# Exploring a minibinder's interface with a DUF1330 protein

Our starting design, a 94-residue minibinder, rests its first and third helices against a DUF1330 domain-containing protein from a Flavobacteriales bacterium. All structures and binding outcomes here come from computation, not measurement.

Target sequence, possibly a single domain: MKAFGIFDVLSIHDEEGMARYREQVVPVVERFGGRYVAVGGPLEPVEGAERPTFPVIIEFPDMDCARAWYGSAEYAELKDLRHRSAHTQAYFLQAII

Starting binder: NEGMSEDERKEYYKKNGEEQARMIRVEMRRAGKRVKKLGNKKIKKLYKKVSKQIDKLLKKFAKTGDVDLVGEADSLAFLFQLALFRAEEAAANQ

A model of the two together, with the target as the first chain:
């Protein structure tokens, strides 16, 4: 069953670092079977006081592919760059199909 | 610790939106160098269209302070990165 990586970029304090992250990350995600399905929006809030700031959704073939990407040596330097450059939240969500 | 309200989020982006806009323009300029190196007519045309749309959004942000416009510009820049990566990989495999 497919899995989703659900990210939200809450704030950026090093815009150059995030620009370099965005310029390099796509091939690494795709190497593990990931596919970007949403980047930022458009976002239409429909209820509640809290909303995502800049949501990103990545689809993976399964949960194992998502975990392998996130923990990979290939992603490690980019993950560190993102952590140094921005505050993000993330979780993996298993699809029902 | 309730998380950021809509007003707090808008104030954050207003304060940081000019730097974000600057970096979006830098990102697109770097992408432009890759577009020129690639030499693909379809990607050049897409780059021109996306760059014009981003410029419109960022100019409107500068005039209105509407932070959603910077977010939209950022989404378009990243979507162009996806198209560019695919075109570069296709060229490298041929």
């Amino acid at each position: 069953m497919k899995a989703f990586g659900i990210f939200d970029v809450l704030s950026i304090h090093d815009e150059e670092g995030m620009a370099r992250y965005r310029e390099q990350v796509v091939p690494v995600v795709e190497r593990f079977g990931g596919r970007y399905v949403a980047v930022g929006g458009p976002l239409e809030p429909v209820e509640g006081a809290e909303r995502p700031t800049f949501p990103v959704i990545i689809e993976f073939p399964d949960m194992d592919c998502a975990r392998a990407w996130y923990g990979s040596a290939e992603y490690a330097e980019l993950k560190d760059l993102r952590h140094r450059s921005a505050h993000t939240q993330a979780y993996f969500l298993q699809a029902i199909i | 610790n309730e998380g950021m309200s809509e007003d707090e989020r808008k104030e954050y982006y207003k304060k940081n939106g000019e730097e974000q806009a600057r970096m979006i323009r830098v990102e697109m300029r770097r992408a432009g160098k890759r577009v020129k190196k690639l030499g693909n007519k379809k990607i050049k045309k897409l780059y021109k269209k996306v760059s014009k749309q981003i410029d419109k959004l960022l100019k409107k942000f500068a005039k209105t302070g509407d932070v959603d416009l910077v977010g939209e510009a950022d989404s378009l820049a990243f979507l162009f990165q996806l198209a560019l990566f695919r075109a570069e990989e296709a060229a490298a495999n041929q």

On the binder's first helix, Glu27 forms a salt bridge with target Arg22, while Arg30 pairs with target Glu16 and Glu23. On the third, Phe78, Leu82 and Phe85 cover a largely hydrophobic patch around target Val26.

Every substitution is made in the binder, and each design is compared with the baseline, the best design so far.

## Aspartate 68 to asparagine

What would you predict aspartate 68 to asparagine does to target engagement? It probably weakens it. Asp68, on the third helix, has no steady target contact, yet neutralising it leaves the binder's placement uncertain. The contacts offer no explanation, and the starting design remains the baseline.

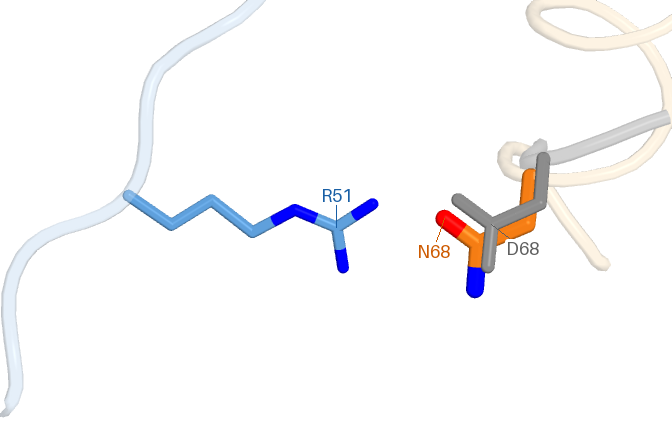
Aspartate 68 to asparagine and target Arg51, with the old side chain gray, the new one orange and target residues blue. Throughout, dashed lines are the polar contacts of just the one model drawn; a bond that most other predictions lack is treated as absent in the text.

## Glutamine 81 to leucine

Is glutamine 81 to leucine a downgrade? No, it is predicted to be a lateral move. Gln81, on the third helix, rests against target Glu23, whereas leucine only grazes target Arg22 and Glu23. These charged neighbours probably offer a hydrophobic side chain little. Gln81 stays.

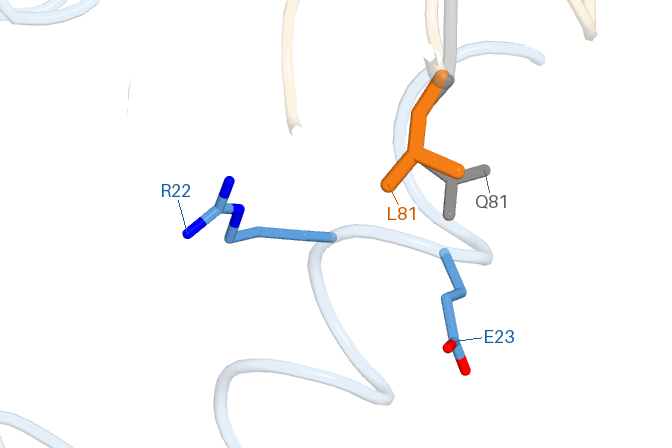
Glutamine 81 to leucine, with target Arg22 and Glu23.

## Glutamate 6 to serine, glutamate 27 to aspartate, arginine 30 to glutamate

Could Ser6, Asp27 and Glu30 together weaken the interaction? Yes, the prediction is far weaker, with no reliable pose. All three replace salt-bridging residues on the first helix. Ser6 loses the charge that paired with target Arg51, Asp27 has less reach toward target Arg22, and Glu30 may repel target Glu16 and Glu23. Their effects cannot be separated, and none is kept.

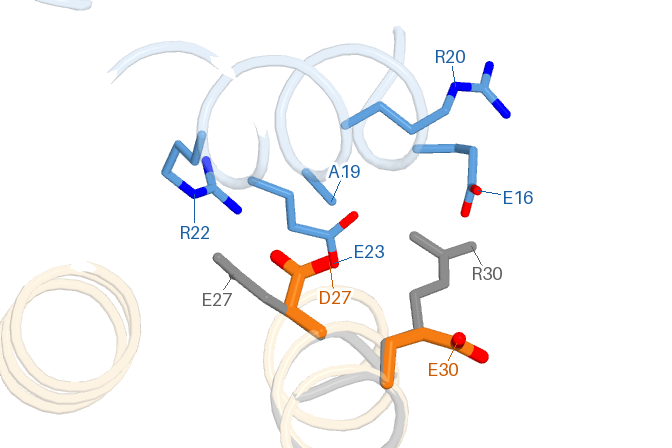
Glutamate 27 to aspartate and arginine 30 to glutamate, overlaid on the earlier pose, with target Glu16, Arg22 and Glu23.

## Leucine 82 to glutamine

How does leucine 82 to glutamine affect recognition of the target? Predicted recognition improves greatly. Leucine lies against target Val26 and Tyr36, while glutamine retains only Val26. The binder shifts, and its Tyr13 and Asn16 gain hydrogen bonds to the target backbone at Arg51 and Leu10, respectively. The gain may come from this reseating more than from glutamine's own contact. This becomes the baseline.

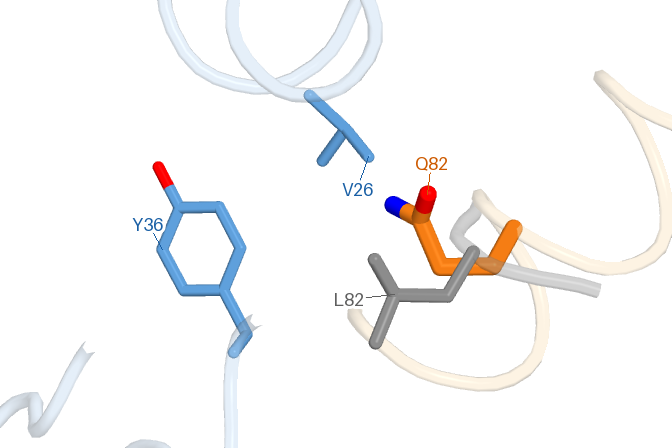
Leucine 82 to glutamine, with target Val26 and Tyr36.

## Methionine 23 to valine, arginine 30 to histidine, phenylalanine 78 to glutamate

What should Val23, His30 and Glu78 do to engagement? Probably weaken it severely. No dependable pose emerges. Valine is shorter than Met23, which reaches target Ile12 and Met18. Histidine is a poor stand-in for arginine's salt bridges, and Glu78 brings charge to target Val26, Tyr36 and Val39. Any of these could be responsible, and the baseline stands.

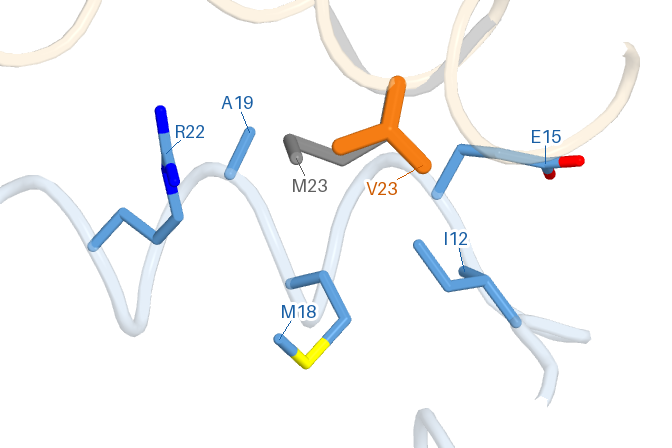
Methionine 23 to valine, overlaid on the earlier pose, with target Ile12, Glu15, Met18 and Arg22.

## Asparagine 1 to serine, glycine 17 to alanine, methionine 23 to phenylalanine

Is the design with Ser1, Ala17 and Phe23 a step down? No, it is a predicted upgrade. At the binder's tip, Ser1 gains a hydrogen bond to target Glu50. On the first helix, Ala17 packs against target Phe54, which glycine hardly reached, and Phe23 keeps methionine's contacts while adding target Ala19. Fuller packing may help, though no substitution can take sole credit. All three enter the baseline.

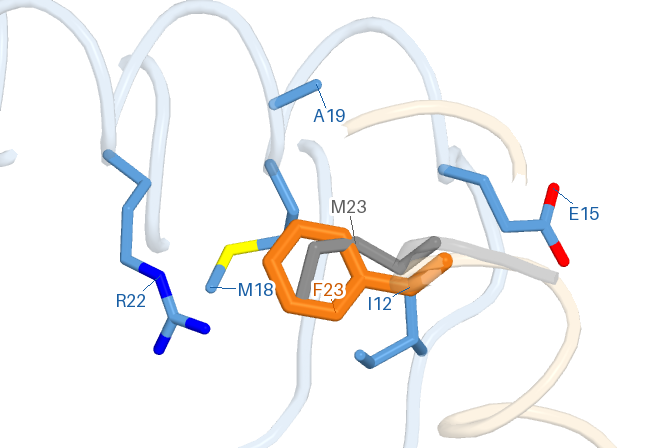
Methionine 23 to phenylalanine, with target Ile12, Glu15, Met18, Ala19 and Arg22.

## Glutamate 2 to arginine

Could glutamate 2 to arginine weaken the interaction? Unlikely; it should stay similar. Opposite charges attract, but either side chain in this terminal loop merely brushes target Glu50, and no salt bridge forms. Glu2 stays.

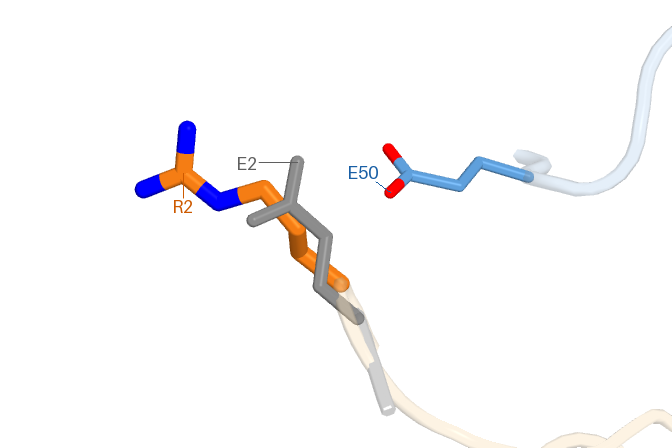
Glutamate 2 to arginine, with target Glu50.

## Glutamate 19 to glycine, glutamine 81 to leucine, phenylalanine 85 to leucine

What happens to recognition with Gly19, Leu81 and Leu85? It looks essentially the same in the prediction. Gly19, on the first helix, gives up contact with target Ser11 and a hydrogen bond to the backbone of target Ile12. Position 81 remains marginal, and Leu85 preserves contact with target Pro27. The baseline is unchanged.

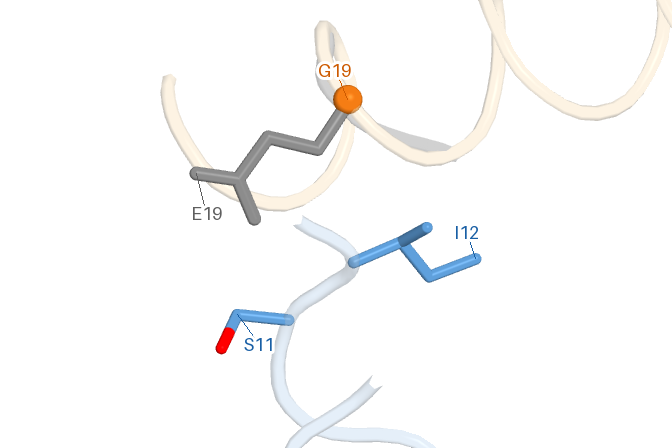
Glutamate 19 to glycine, with target Ser11 and Ile12.

## Aspartate 68 to asparagine, glutamine 82 to leucine, phenylalanine 85 to leucine

How would you expect Asn68, Leu82 and Leu85 to change engagement? Probably not appreciably. In this baseline, Asp68 forms a salt bridge with target Arg51; asparagine instead hydrogen-bonds to the backbone of target Leu43, which may compensate. Leu82 scarcely meets target Val26, while Leu85 covers target Val26 and Pro27. Restoring Leu82 in this company does not undo the earlier gain, so context seems to matter. Nothing is carried forward.

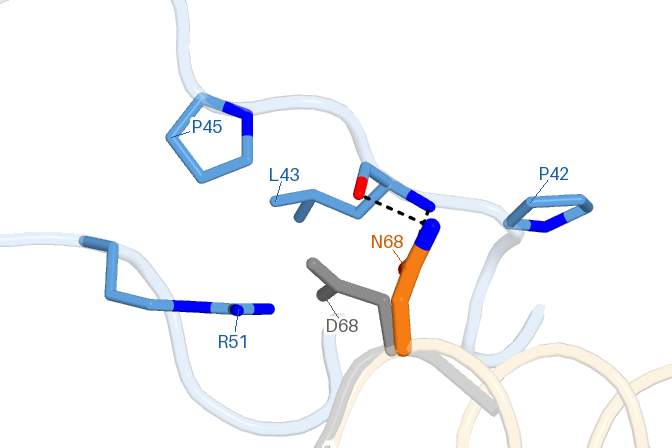
Aspartate 68 to asparagine, with target Pro42, Leu43 and Arg51.

## Glutamate 27 to isoleucine, arginine 30 to phenylalanine, aspartate 68 to alanine

Do Ile27, Phe30 and Ala68 amount to a downgrade? Yes, a predicted one. Ile27 and Phe30 still lie against the target helix, but their predecessors' salt bridges vanish, as does that of Asp68. Binder Arg34 picks up target Glu23, while some packing on target Phe54 is lost. Hydrophobic contact seems a poor trade for charge pairing here, and the baseline holds.

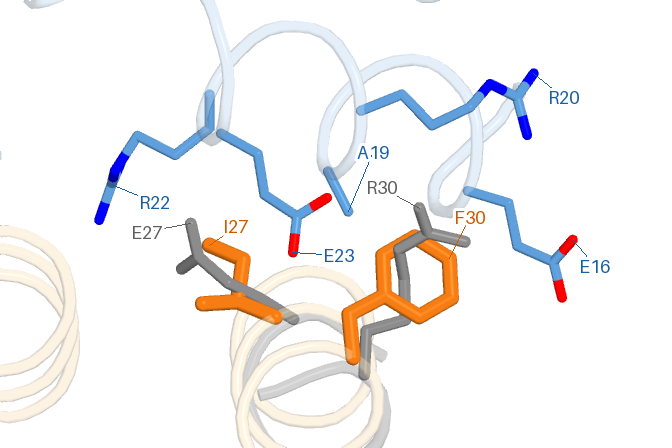
Arginine 30 to phenylalanine and glutamate 27 to isoleucine, with target Glu16, Ala19, Arg22 and Glu23.

## Asparagine 16 to alanine

Might asparagine 16 to alanine loosen the interaction? Probably not; it should stay similar. Alanine loses the hydrogen bond to the backbone of target Leu10 and sits only lightly against the target, suggesting that this bond is dispensable. Asn16 stays.

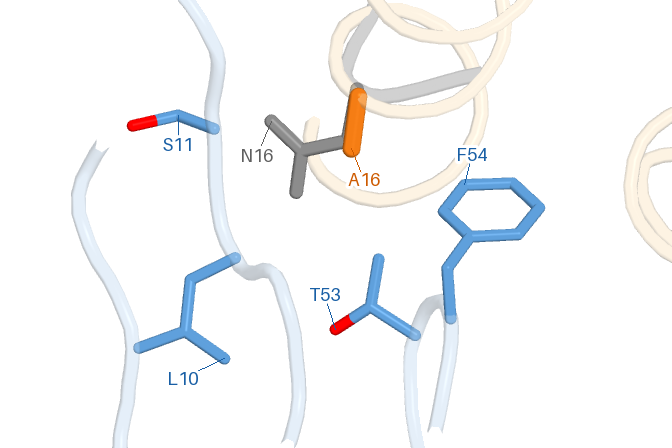
Asparagine 16 to alanine, with target Leu10, Thr53 and Phe54.

## Glutamate 19 to leucine, valine 67 to tryptophan, glutamine 82 to phenylalanine

How does recognition fare with Leu19, Trp67 and Phe82? It is predicted to suffer. Leu19 drops glutamate's hydrogen bond, and Phe82 keeps contact with target Val26. On the third helix, Trp67 presses on target Arg51, which valine only skimmed, while binder Tyr13 loses its hydrogen bond to that residue's backbone. Crowding is plausible, but the cause is not isolated. All three are set aside.

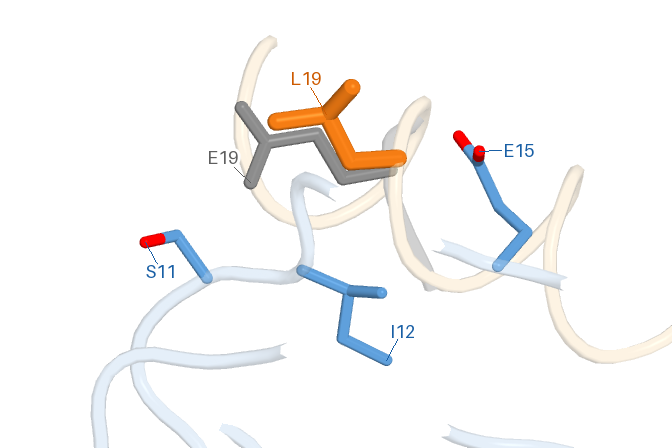
Glutamate 19 to leucine, with target Ser11, Ile12 and Glu15.

## Glutamate 19 to glycine

What do you predict for glutamate 19 to glycine alone? Probably no change in engagement. Glycine only grazes target Glu15 and loses the hydrogen bond to target Ile12. That bond appears to contribute little, perhaps because water can satisfy the same groups. Glu19 stays.

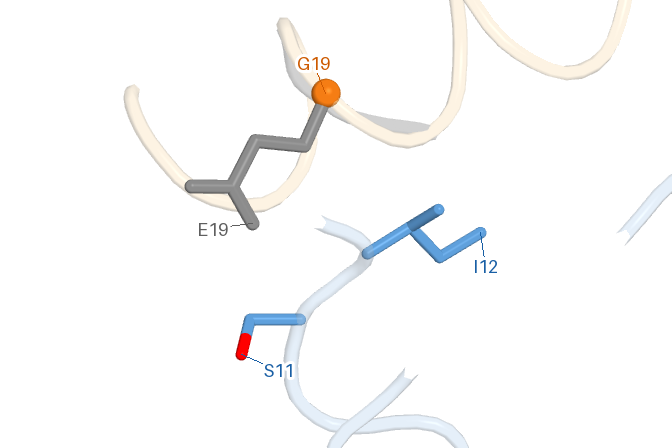
Glutamate 19 to glycine, with target Ser11 and Ile12.

## Asparagine 16 to tyrosine

Should asparagine 16 to tyrosine count as a downgrade? Yes, by prediction. The ring trades asparagine's hydrogen bond for packing against target Leu10, Ser11 and Thr53, while binder Tyr13 loses contact with target Thr53. Since alanine is tolerated without that bond, bulk is the likelier problem. The baseline keeps Asn16.

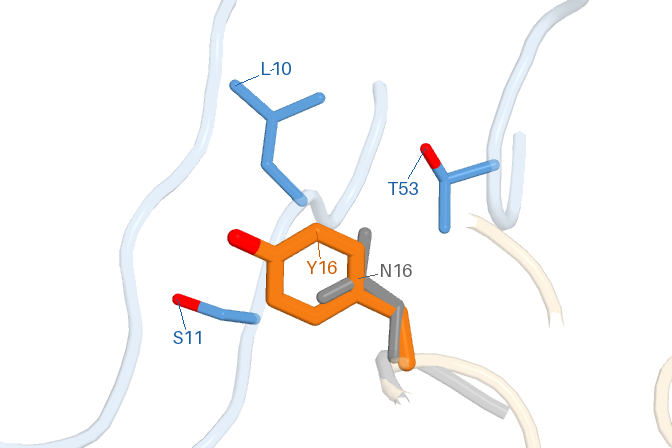
Asparagine 16 to tyrosine, with target Leu10, Ser11 and Thr53.

## Serine 75 to alanine

Could serine 75 to alanine weaken the interaction? Unlikely; it is expected to stay similar. Ser75, on the third helix, hydrogen-bonds to the backbone of target Gly41. Alanine makes only faint contact with that loop, so the hydroxyl seems optional. Ser75 stays.

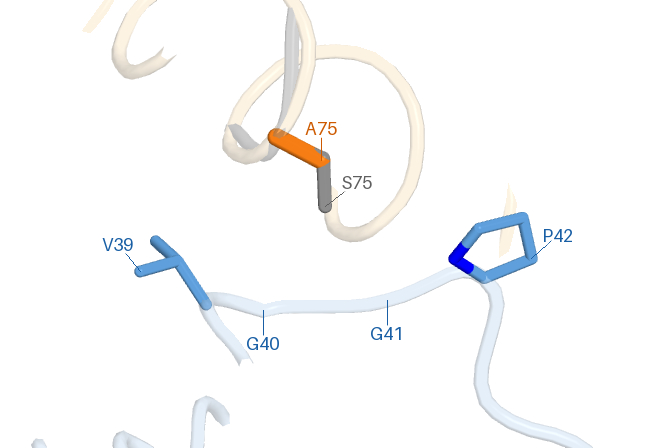
Serine 75 to alanine, with target Val39, Gly40, Gly41 and Pro42.

## Phenylalanine 85 to leucine

What does phenylalanine 85 to leucine alone do to recognition? Modelled recognition looks essentially the same. Both side chains rest on target Pro27, suggesting that a hydrophobic contact suffices without an aromatic ring. Phe85 stays.

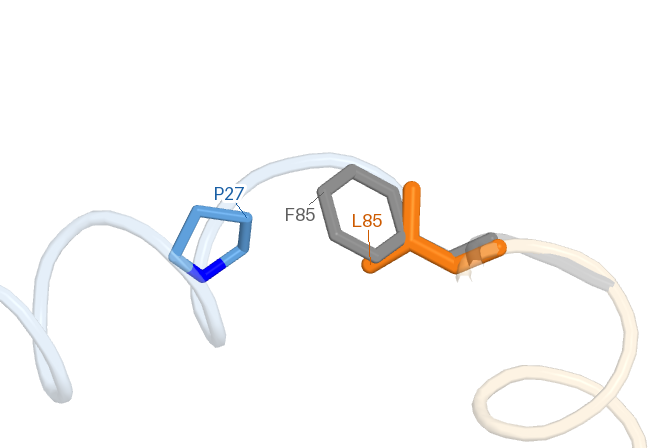
Phenylalanine 85 to leucine, with target Pro27.

## What this target wants from a binder

The best design combines Ser1, Ala17, Phe23 and Gln82. It has a confidently modelled interface and is predicted to bind far better than the start.

Final binder: SEGMSEDERKEYYKKNAEEQARFIRVEMRRAGKRVKKLGNKKIKKLYKKVSKQIDKLLKKFAKTGDVDLVGEADSLAFLFQQALFRAEEAAANQ

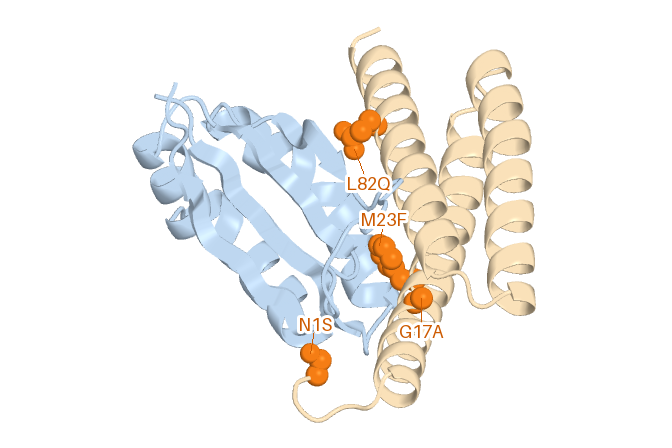
The final complex, with the target pale blue, the binder pale orange and side chains that differ from the start as orange spheres.

The predictions favor large hydrophobic side chains at binder position 23, against target Ile12 and Met18, and at 78, against target Val26, Tyr36 and Val39. They also favor complementary charges: Glu27 and Asp74 facing target Arg22, and Arg30 facing target Glu16 and Glu23. These preferences rest on modelled contacts and grouped substitutions, so each residue's share is uncertain.

Glutamine at binder position 82 gives the clearest single predicted gain, although leucine is tolerated in a later combination. Ala17 fits against target Phe54, and position 85 accepts phenylalanine or leucine. Positions 2, 19, 75 and 81 tolerate the substitutions tried.

The predictions argue against stripping or reversing the charges at binder positions 27 and 30, placing charge at 78, and adding bulk at 16 or possibly 67, near the target backbone that binder Tyr13 holds.